The target is a nuclear transport factor 2 family protein from Oligoflexus, or possibly one domain of it.

Target sequence: MSKTPKEIWEIQHNLVLNFDVDQHAELFAEDGVWEFPRAPQGSKVKLEGRDAIREWVIENAKSSQEAGHRVLGYEEIVIHETSDPSVIVVEFDLHGEVTHTGERFRRSYVQVLRVRDGKIVSLRDYFN

Starting minibinder sequence: METEMDELYEAGQRILAAPGDFDEEEVRAVIRGIDLMPPVPGFVKQRRELIEVLARKREARRR

A model of the two together, with the target as the first chain:
């Protein structure tokens, strides 16, 4: 029995907290896609395929550690089911800390997640 | 926010295109701005490159 989109979302975000880049990439289908629709036009990237996503996950984890950014957790989670059972929309806040100053920060996200056969086939990140 | 992120990304690109035209404080200011933004591939790559610019400027000052 395949994991639901909600279960996959929860697993993904735990893997982010633990910096588990290999298992994070494995959550995506081989042809999975990760998009950032609100990114600056010149920096907009569509990550196509698990290999491209793995490279991104590794680079993002490295960059966060070098910046001293620590994810403390995810709060204000609201999960919306859609008429397509493979698709959910998740609203949440990421809470973090800058380790060298103790300064706290918050980022608000809306993600559109599609899951097929227990793997992510599409993830669109909307940040605000 | 889109305009603010676009302007920040373009500022970083200007530094990378002509590092000698910008001082260390200007490079640090862009890096600080990037750190306030949600991480996306373009910004993460740009941040790494800007850190290298900063390192080269610091090396040039060691005399």
């Amino acid at each position: 029995m395949s994991k639901t989109p909600k279960e996959i979302w929860e697993i993904q975000h735990n893997l982010v907290l633990n910096f588990d880049v290999d298992q994070h990439a494995e959550l995506f289908a081989e042809d999975g896609v990760w998009e950032f629709p609100r990114a600056p036009q010149g920096s907009k990237v569509k990550l196509e395929g698990r290999d491209a996503i793995r490279e991104w996950v590794i680079e993002n984890a490295k960059s966060s550690q070098e910046a001293g950014h620590r994810v403390l957790g995810y709060e204000e989670i609201v999960i919306h089911e859609t008429s397509d059972p493979s698709v959910i929309v998740v609203e949440f806040d990421l809470h973090g800390e800058v380790t060298h100053t103790g300064e706290r920060f918050r980022r608000s996200y809306v993600q559109v997640l599609r899951v097929r056969d227990g793997k992510i086939v599409s993830l669109r990140d909307y940040f605000n | 926010m889109e305009t603010e992120m676009d302007e920040l990304y373009e500022a970083g690109q200007r530094i990378l295109a002509a590092p000698g035209d910008f001082d260390e404080e200007e490079v640090r200011a862009v890096i600080r701005g990037i750190d306030l933004m949600p991480p996306v591939p373009g910004f993460v790559k740009q941040r790494r490159e800007l850190i290298e610019v900063l390192a080269r400027k610091r090396e040039a000052r060691r005399r």

All the structures and binding effects described here are computed, and none is measured.

The first step makes three changes to the starting binder: Met1Gln, Met37Asp and Val44Gly. Met1 has no lasting contact with the target, the loop residue Met37 makes a backbone hydrogen bond to the target's Arg107, and Val44, in helix 3, rests against the target's Trp56 and Glu59. In the prediction, the three together appear to compromise binding. The variant cannot be placed reliably on the target. Glycine removes a packing side chain and tends to loosen a helix, which makes Val44Gly a suspect, but the effects of the three cannot be separated.

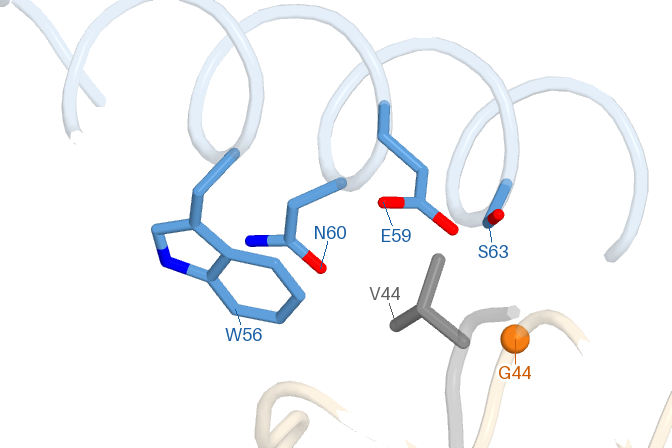
Val44Gly near the target's Trp56, Glu59, Asn60 and Ser63, with the old side chain in gray, the new one in orange and target residues in blue. Only one of the repeated predictions is pictured each time, with dashes for its possible hydrogen bonds; a bond that most other predictions lack is treated as absent in the text.

Next comes Pro39Phe, in the loop between the binder's helices 2 and 3. The proline lies against the target's Asn60 and Arg107. Modelled with the target, the variant is seemingly a much weaker binder, and it has no dependable bound arrangement. Proline's ring restricts the backbone, so the change may both relax the loop's shape and introduce more bulk than the site can hold.

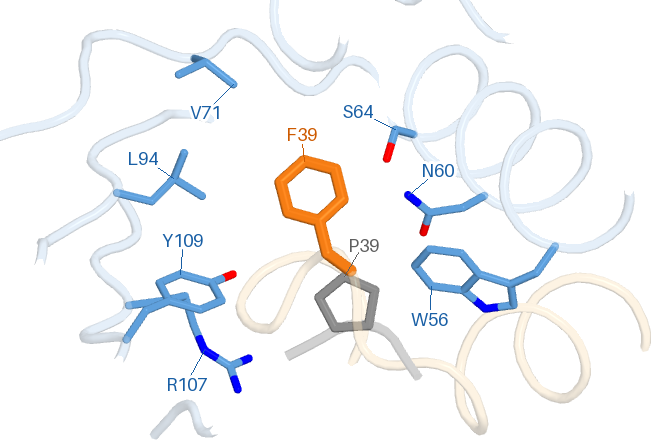
Pro39Phe with nearby target residues, including Trp56, Asn60, Arg107 and Tyr109.

Pro41Tyr alters the start of binder helix 3, where the proline nestles among the target's Phe36, Val45, Leu47 and Trp56. The prediction places this variant far below the running best, which is still the starting design. Its position on the target is uncertain. A compact nonpolar ring suits such a hydrophobic cluster, and tyrosine is probably too long to fit in the same space.

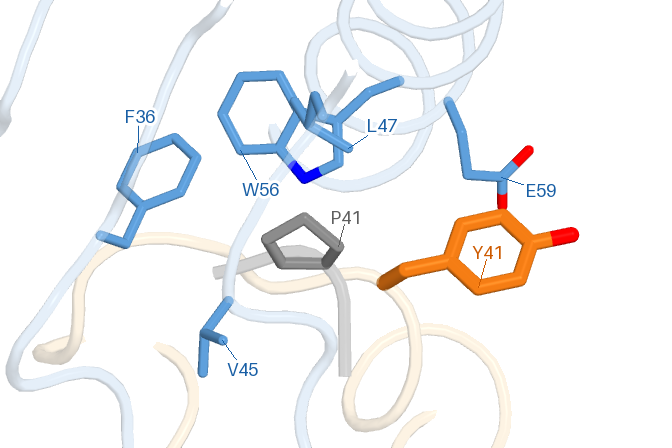
Pro41Tyr beside the target's Phe36, Val45, Leu47, Trp56 and Glu59.

In binder helix 1, Met5Gln replaces a side chain that leans on the target's Pro40 and Phe127. The change probably impairs binding, and by a large predicted margin. No convincing complex emerges. Glutamine is about as long as methionine but ends in a polar amide, which suggests that this patch needs nonpolar character as well as reach.

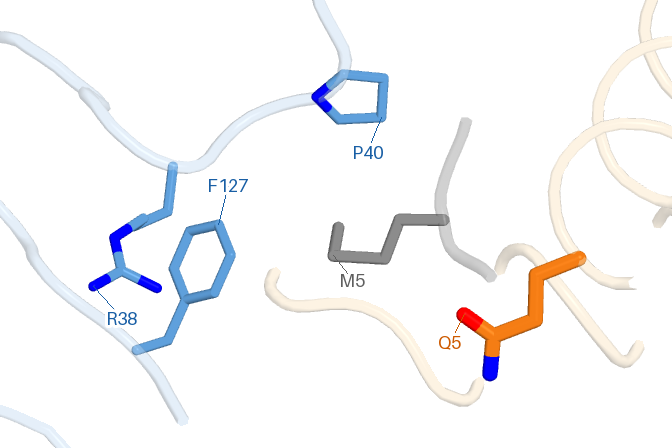
Met5Gln, overlaid on the earlier design's pose, near the target's Arg38, Pro40 and Phe127.

Gly42Phe adds a large ring to binder helix 3, at a position with no persistent target contact. As computed, it appears to weaken binding, and the variant does not settle into a clear pose. Lost contacts cannot explain this. Glycine may matter because it leaves room beside Pro41 of the binder, where a ring could crowd the approach to the target.

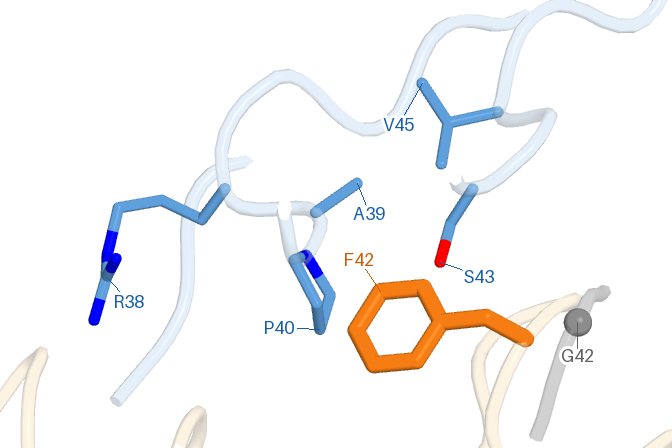
Gly42Phe near the target's Arg38, Ala39, Pro40, Ser43 and Val45.

Met37Ile changes the binder loop residue whose backbone bonds to the target's Arg107. The modelled variant is seemingly no different as a binder, so Met37 stays. Isoleucine keeps the hydrogen bond, and the neighbouring binder residue Pro38 picks up a contact with the target's Tyr109. A bond made by the backbone can plausibly survive an exchange of similar side chains. Notice also that an extra contact need not bring a predicted gain.

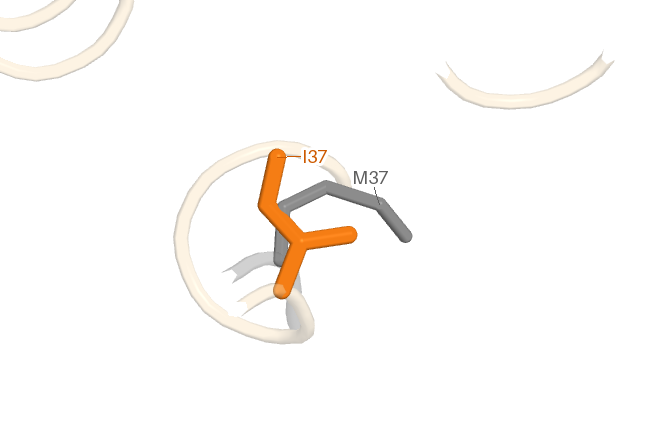
Met37Ile, with no target residue close enough to be drawn.

The following step combines Met5Val, Asp6Glu and Pro38Tyr. Binder Met5 touches the target's Pro40 and Phe127, Asp6 touches Pro40, and Pro38 sits against Phe127. The computation puts the combination far below the running best and gives it no trustworthy placement. Valine shortens the reach at position 5, while tyrosine replaces a rigid loop residue with a bulky one. Either could disturb the packing around the target's Phe127, although no one change can be blamed.

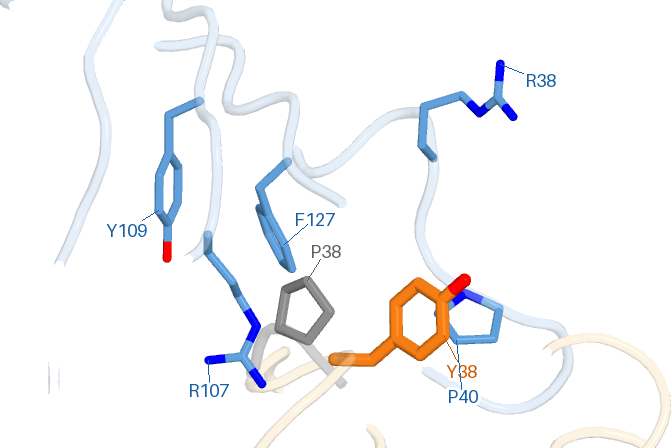
Pro38Tyr among the target's Arg38, Pro40, Arg107, Tyr109 and Phe127.

Leu36Val falls at the end of binder helix 2, where leucine only grazes the target's Arg107. According to the model, it probably impairs binding. The bound arrangement becomes uncertain, which so slight a contact hardly explains. Valine branches close to the backbone and is less comfortable in a helix, so it may unsettle the lead into the loop.

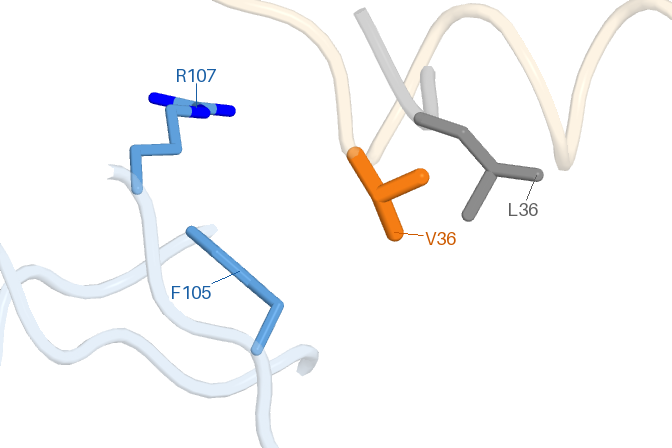
Leu36Val near the target's Phe105 and Arg107.

Tyr9Arg replaces a ring in binder helix 1 that lies over the target's Pro40 and Gly42. In the calculation, this appears to compromise binding, with no reliable pose for the variant. Aromatic rings stack well on proline and on the exposed backbone at glycine. A flexible, charged arginine is presumably a poorer cover for that surface.

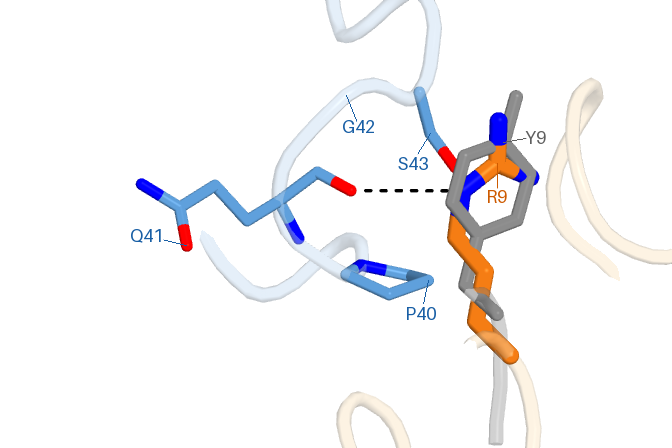
Tyr9Arg beside the target's Pro40, Gln41, Gly42 and Ser43.

Asp6Gly removes another helix 1 side chain that touches the target's Pro40. The modelled variant seems to bind about as well as before, and the change is not kept. Glycine only brushes Pro40, so the aspartate's packing apparently contributes little. Two binder residues can touch the same target residue and differ greatly in importance, as positions 5 and 6 suggest.

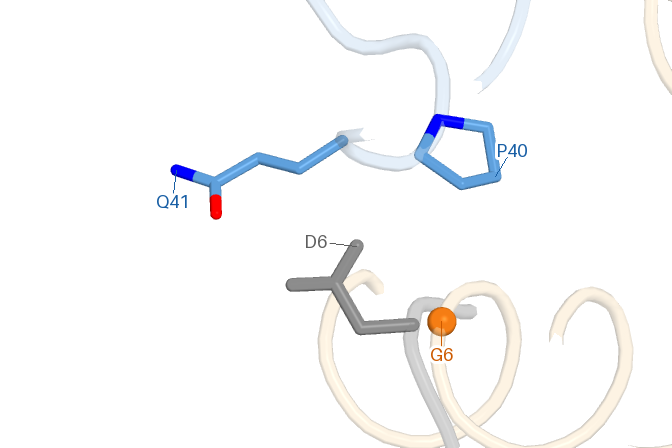
Asp6Gly near the target's Pro40 and Gln41.

Val40Thr exchanges a methyl group for a hydroxyl in the binder's loop, where valine contacts the target's Phe36, Ala39 and Phe127. The prediction places it far above the running best, and it is carried forward. Threonine keeps Ala39 and Phe127 and trades Phe36 for the target's Pro40. Other binder residues adjust too: Asp35 gains the target's Ala67, Pro41 gains Lys44, and Val44 gains Asn60. Meanwhile, binder Asp35 loses its backbone hydrogen bond to Arg107, and binder Arg47 leaves Ala67.

Threonine is nearly the same shape as valine, and a hydroxyl just before a helix can cap its first turn. It may therefore steady helix 3 and seat the binder better. This is an inference, since the contacts alone do not account for so large an effect.

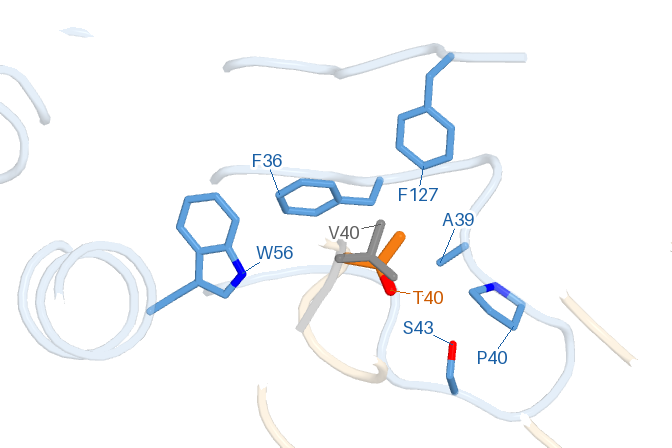
Val40Thr among the target's Phe36, Ala39, Pro40, Ser43, Trp56 and Phe127.

On the design that now carries Thr40, Thr3Ser trims a helix 1 residue with no regular target contact. It probably makes no difference to predicted binding and is left behind. Serine makes no steady contact either, as one would expect for a conservative change away from the interface.

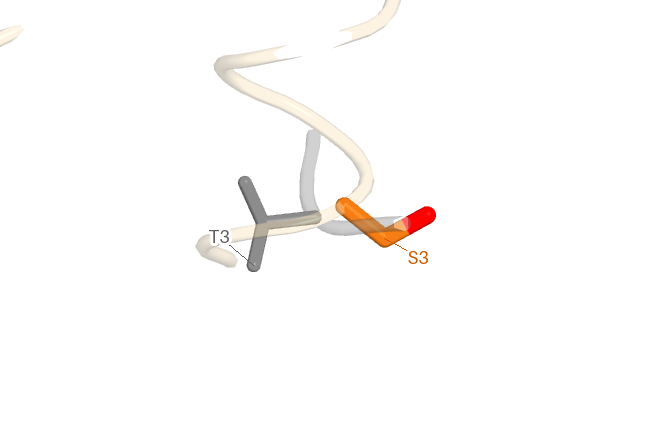
Thr3Ser, with no target residue near enough to be shown.

Met5Tyr returns to the binder methionine that meets the target's Pro40 and Phe127. In the model, it appears to compromise binding severely, and no well-defined complex is found. Glutamine offers similar length with more polarity, whereas tyrosine offers a broad, stiff ring. Since both fare badly, the site seems to call for a side chain that is nonpolar, slender and flexible.

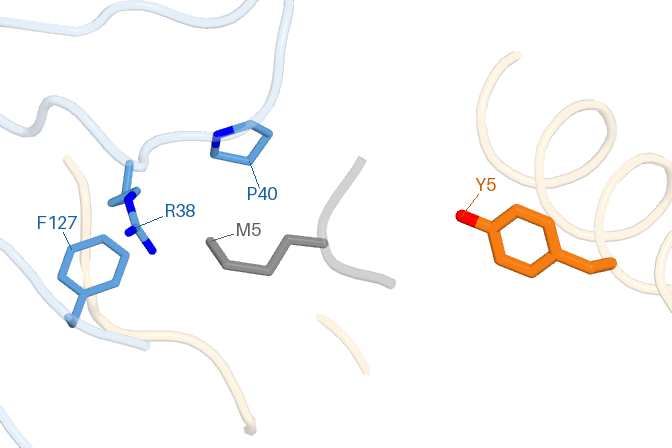
Met5Tyr, superimposed on the earlier design's pose, near the target's Arg38, Pro40 and Phe127.

Arg28Glu, Leu36Arg and Val44Ile arrive together. In binder helix 2, Arg28 has no steady partner on the target and Leu36 skims Arg107, while in helix 3, Val44 lies against the target's Trp56, Glu59 and Asn60. The modelled variant is seemingly a stronger binder, and all three changes enter the running best. Each new residue has the same contacts as its predecessor, and binder Asp35 recovers its backbone hydrogen bond to the target's Arg107. Isoleucine may fill the space over Trp56 more fully, and arginine, unlike valine, suits a helix at position 36. The credit still belongs to the group.

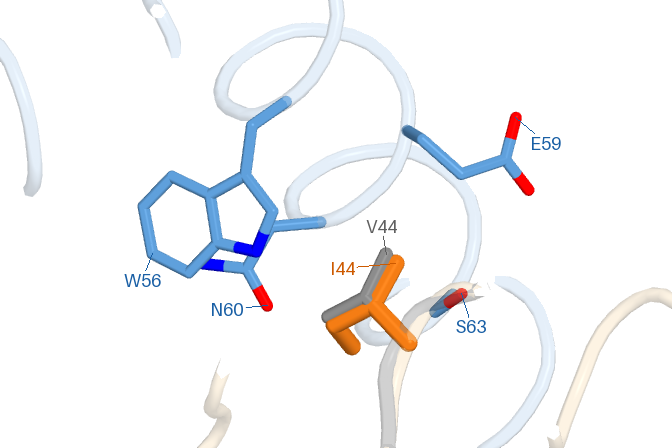
Val44Ile beside the target's Trp56, Glu59, Asn60 and Ser63.

Another step joins Asp6Tyr, Met37Leu and Arg48Met. In the running best, binder Asp6 hydrogen-bonds to the backbone of the target's Gln41, Met37 bonds through its own backbone to Arg107, and Arg48 forms a salt bridge with Glu59. The computed result is far below the running best, with no credible pose. Methionine cannot keep the salt bridge, and tyrosine may crowd a position where glycine is tolerated. Leucine looks the mildest change, given the earlier result with isoleucine, but none of the three is tested alone.

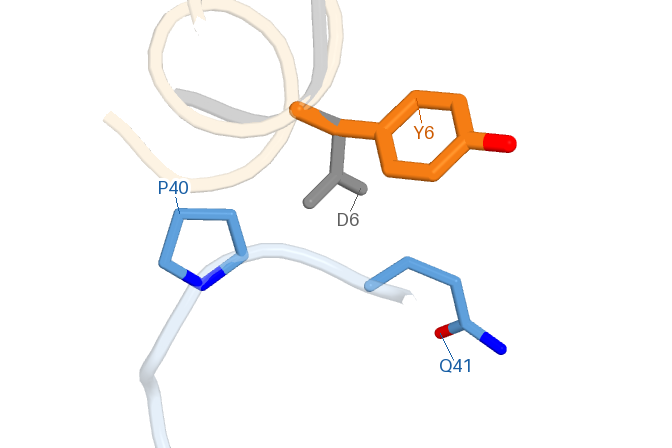
Asp6Tyr, laid over the earlier design's pose, near the target's Pro40 and Gln41.

Lys45Phe changes a residue of binder helix 3 that has no sustained contact with the target. The model indicates that it probably improves binding, and it is kept. The new ring lies against the target's Lys44, Glu55, Trp56 and Glu59. Binder Pro39 also gains a backbone hydrogen bond to Trp56, and Arg48 gains a salt bridge with Glu55, while the backbone bond from Asp35 to Arg107 disappears again. Phenylalanine likely extends the nonpolar contact around Trp56, using the hydrocarbon stems of the charged target residues as additional packing surface.

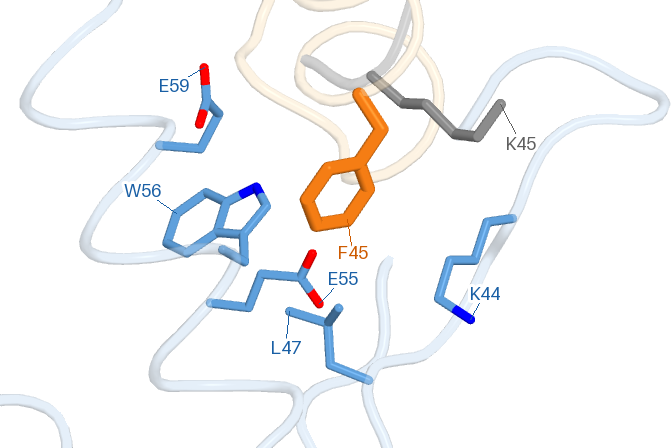
Lys45Phe among the target's Lys44, Leu47, Glu55, Trp56 and Glu59.

This design is the best overall. It carries Arg28Glu, Leu36Arg, Val40Thr, Val44Ile and Lys45Phe, has a confidently modelled interface, and is predicted to bind far better than the starting design.

Final binder sequence: METEMDELYEAGQRILAAPGDFDEEEVEAVIRGIDRMPPTPGFIFQRRELIEVLARKREARRR

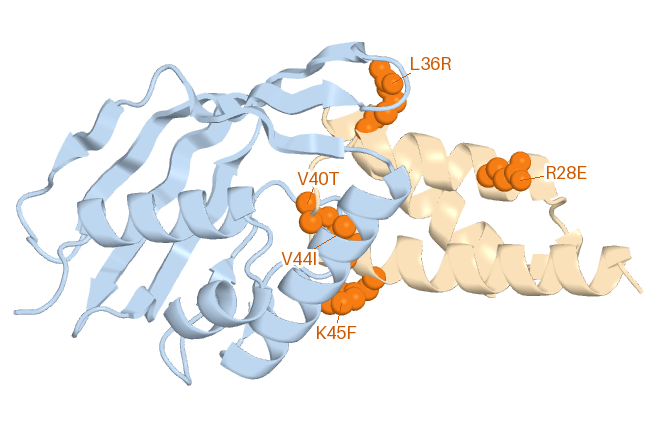
The whole final complex, with the target in pale blue, the binder in pale orange and the side chains that differ from the start as orange spheres.

The predictions favor a binder that covers two largely nonpolar patches on this target. At the target's Pro40 and Phe127, they favor a flexible methionine at binder position 5, an aromatic ring at 9 and a small threonine at 40, the change with the largest predicted gain. Around the target's Trp56, they favor compact prolines at 39 and 41 and phenylalanine at 45, with isoleucine at 44 supported only as part of a group.

Charged binder residues line the edges of the final model: Glu2 pairs with the target's Arg38, Arg36 with Glu103, Arg47 with Glu66, and Arg48 with Glu55 and Glu59. These pairings are chemically sensible, though none is tested in isolation. Binder positions 3, 6 and 37 tolerate serine, glycine and isoleucine respectively, with no predicted benefit.

The predictions argue against large rings at binder positions 39, 41 and 42, glutamine or tyrosine at 5, arginine at 9 and valine at 36. They favor keeping the loop and the start of helix 3 compact, and adding bulk farther along that helix, where a side chain can reach open surface beside the target's Trp56.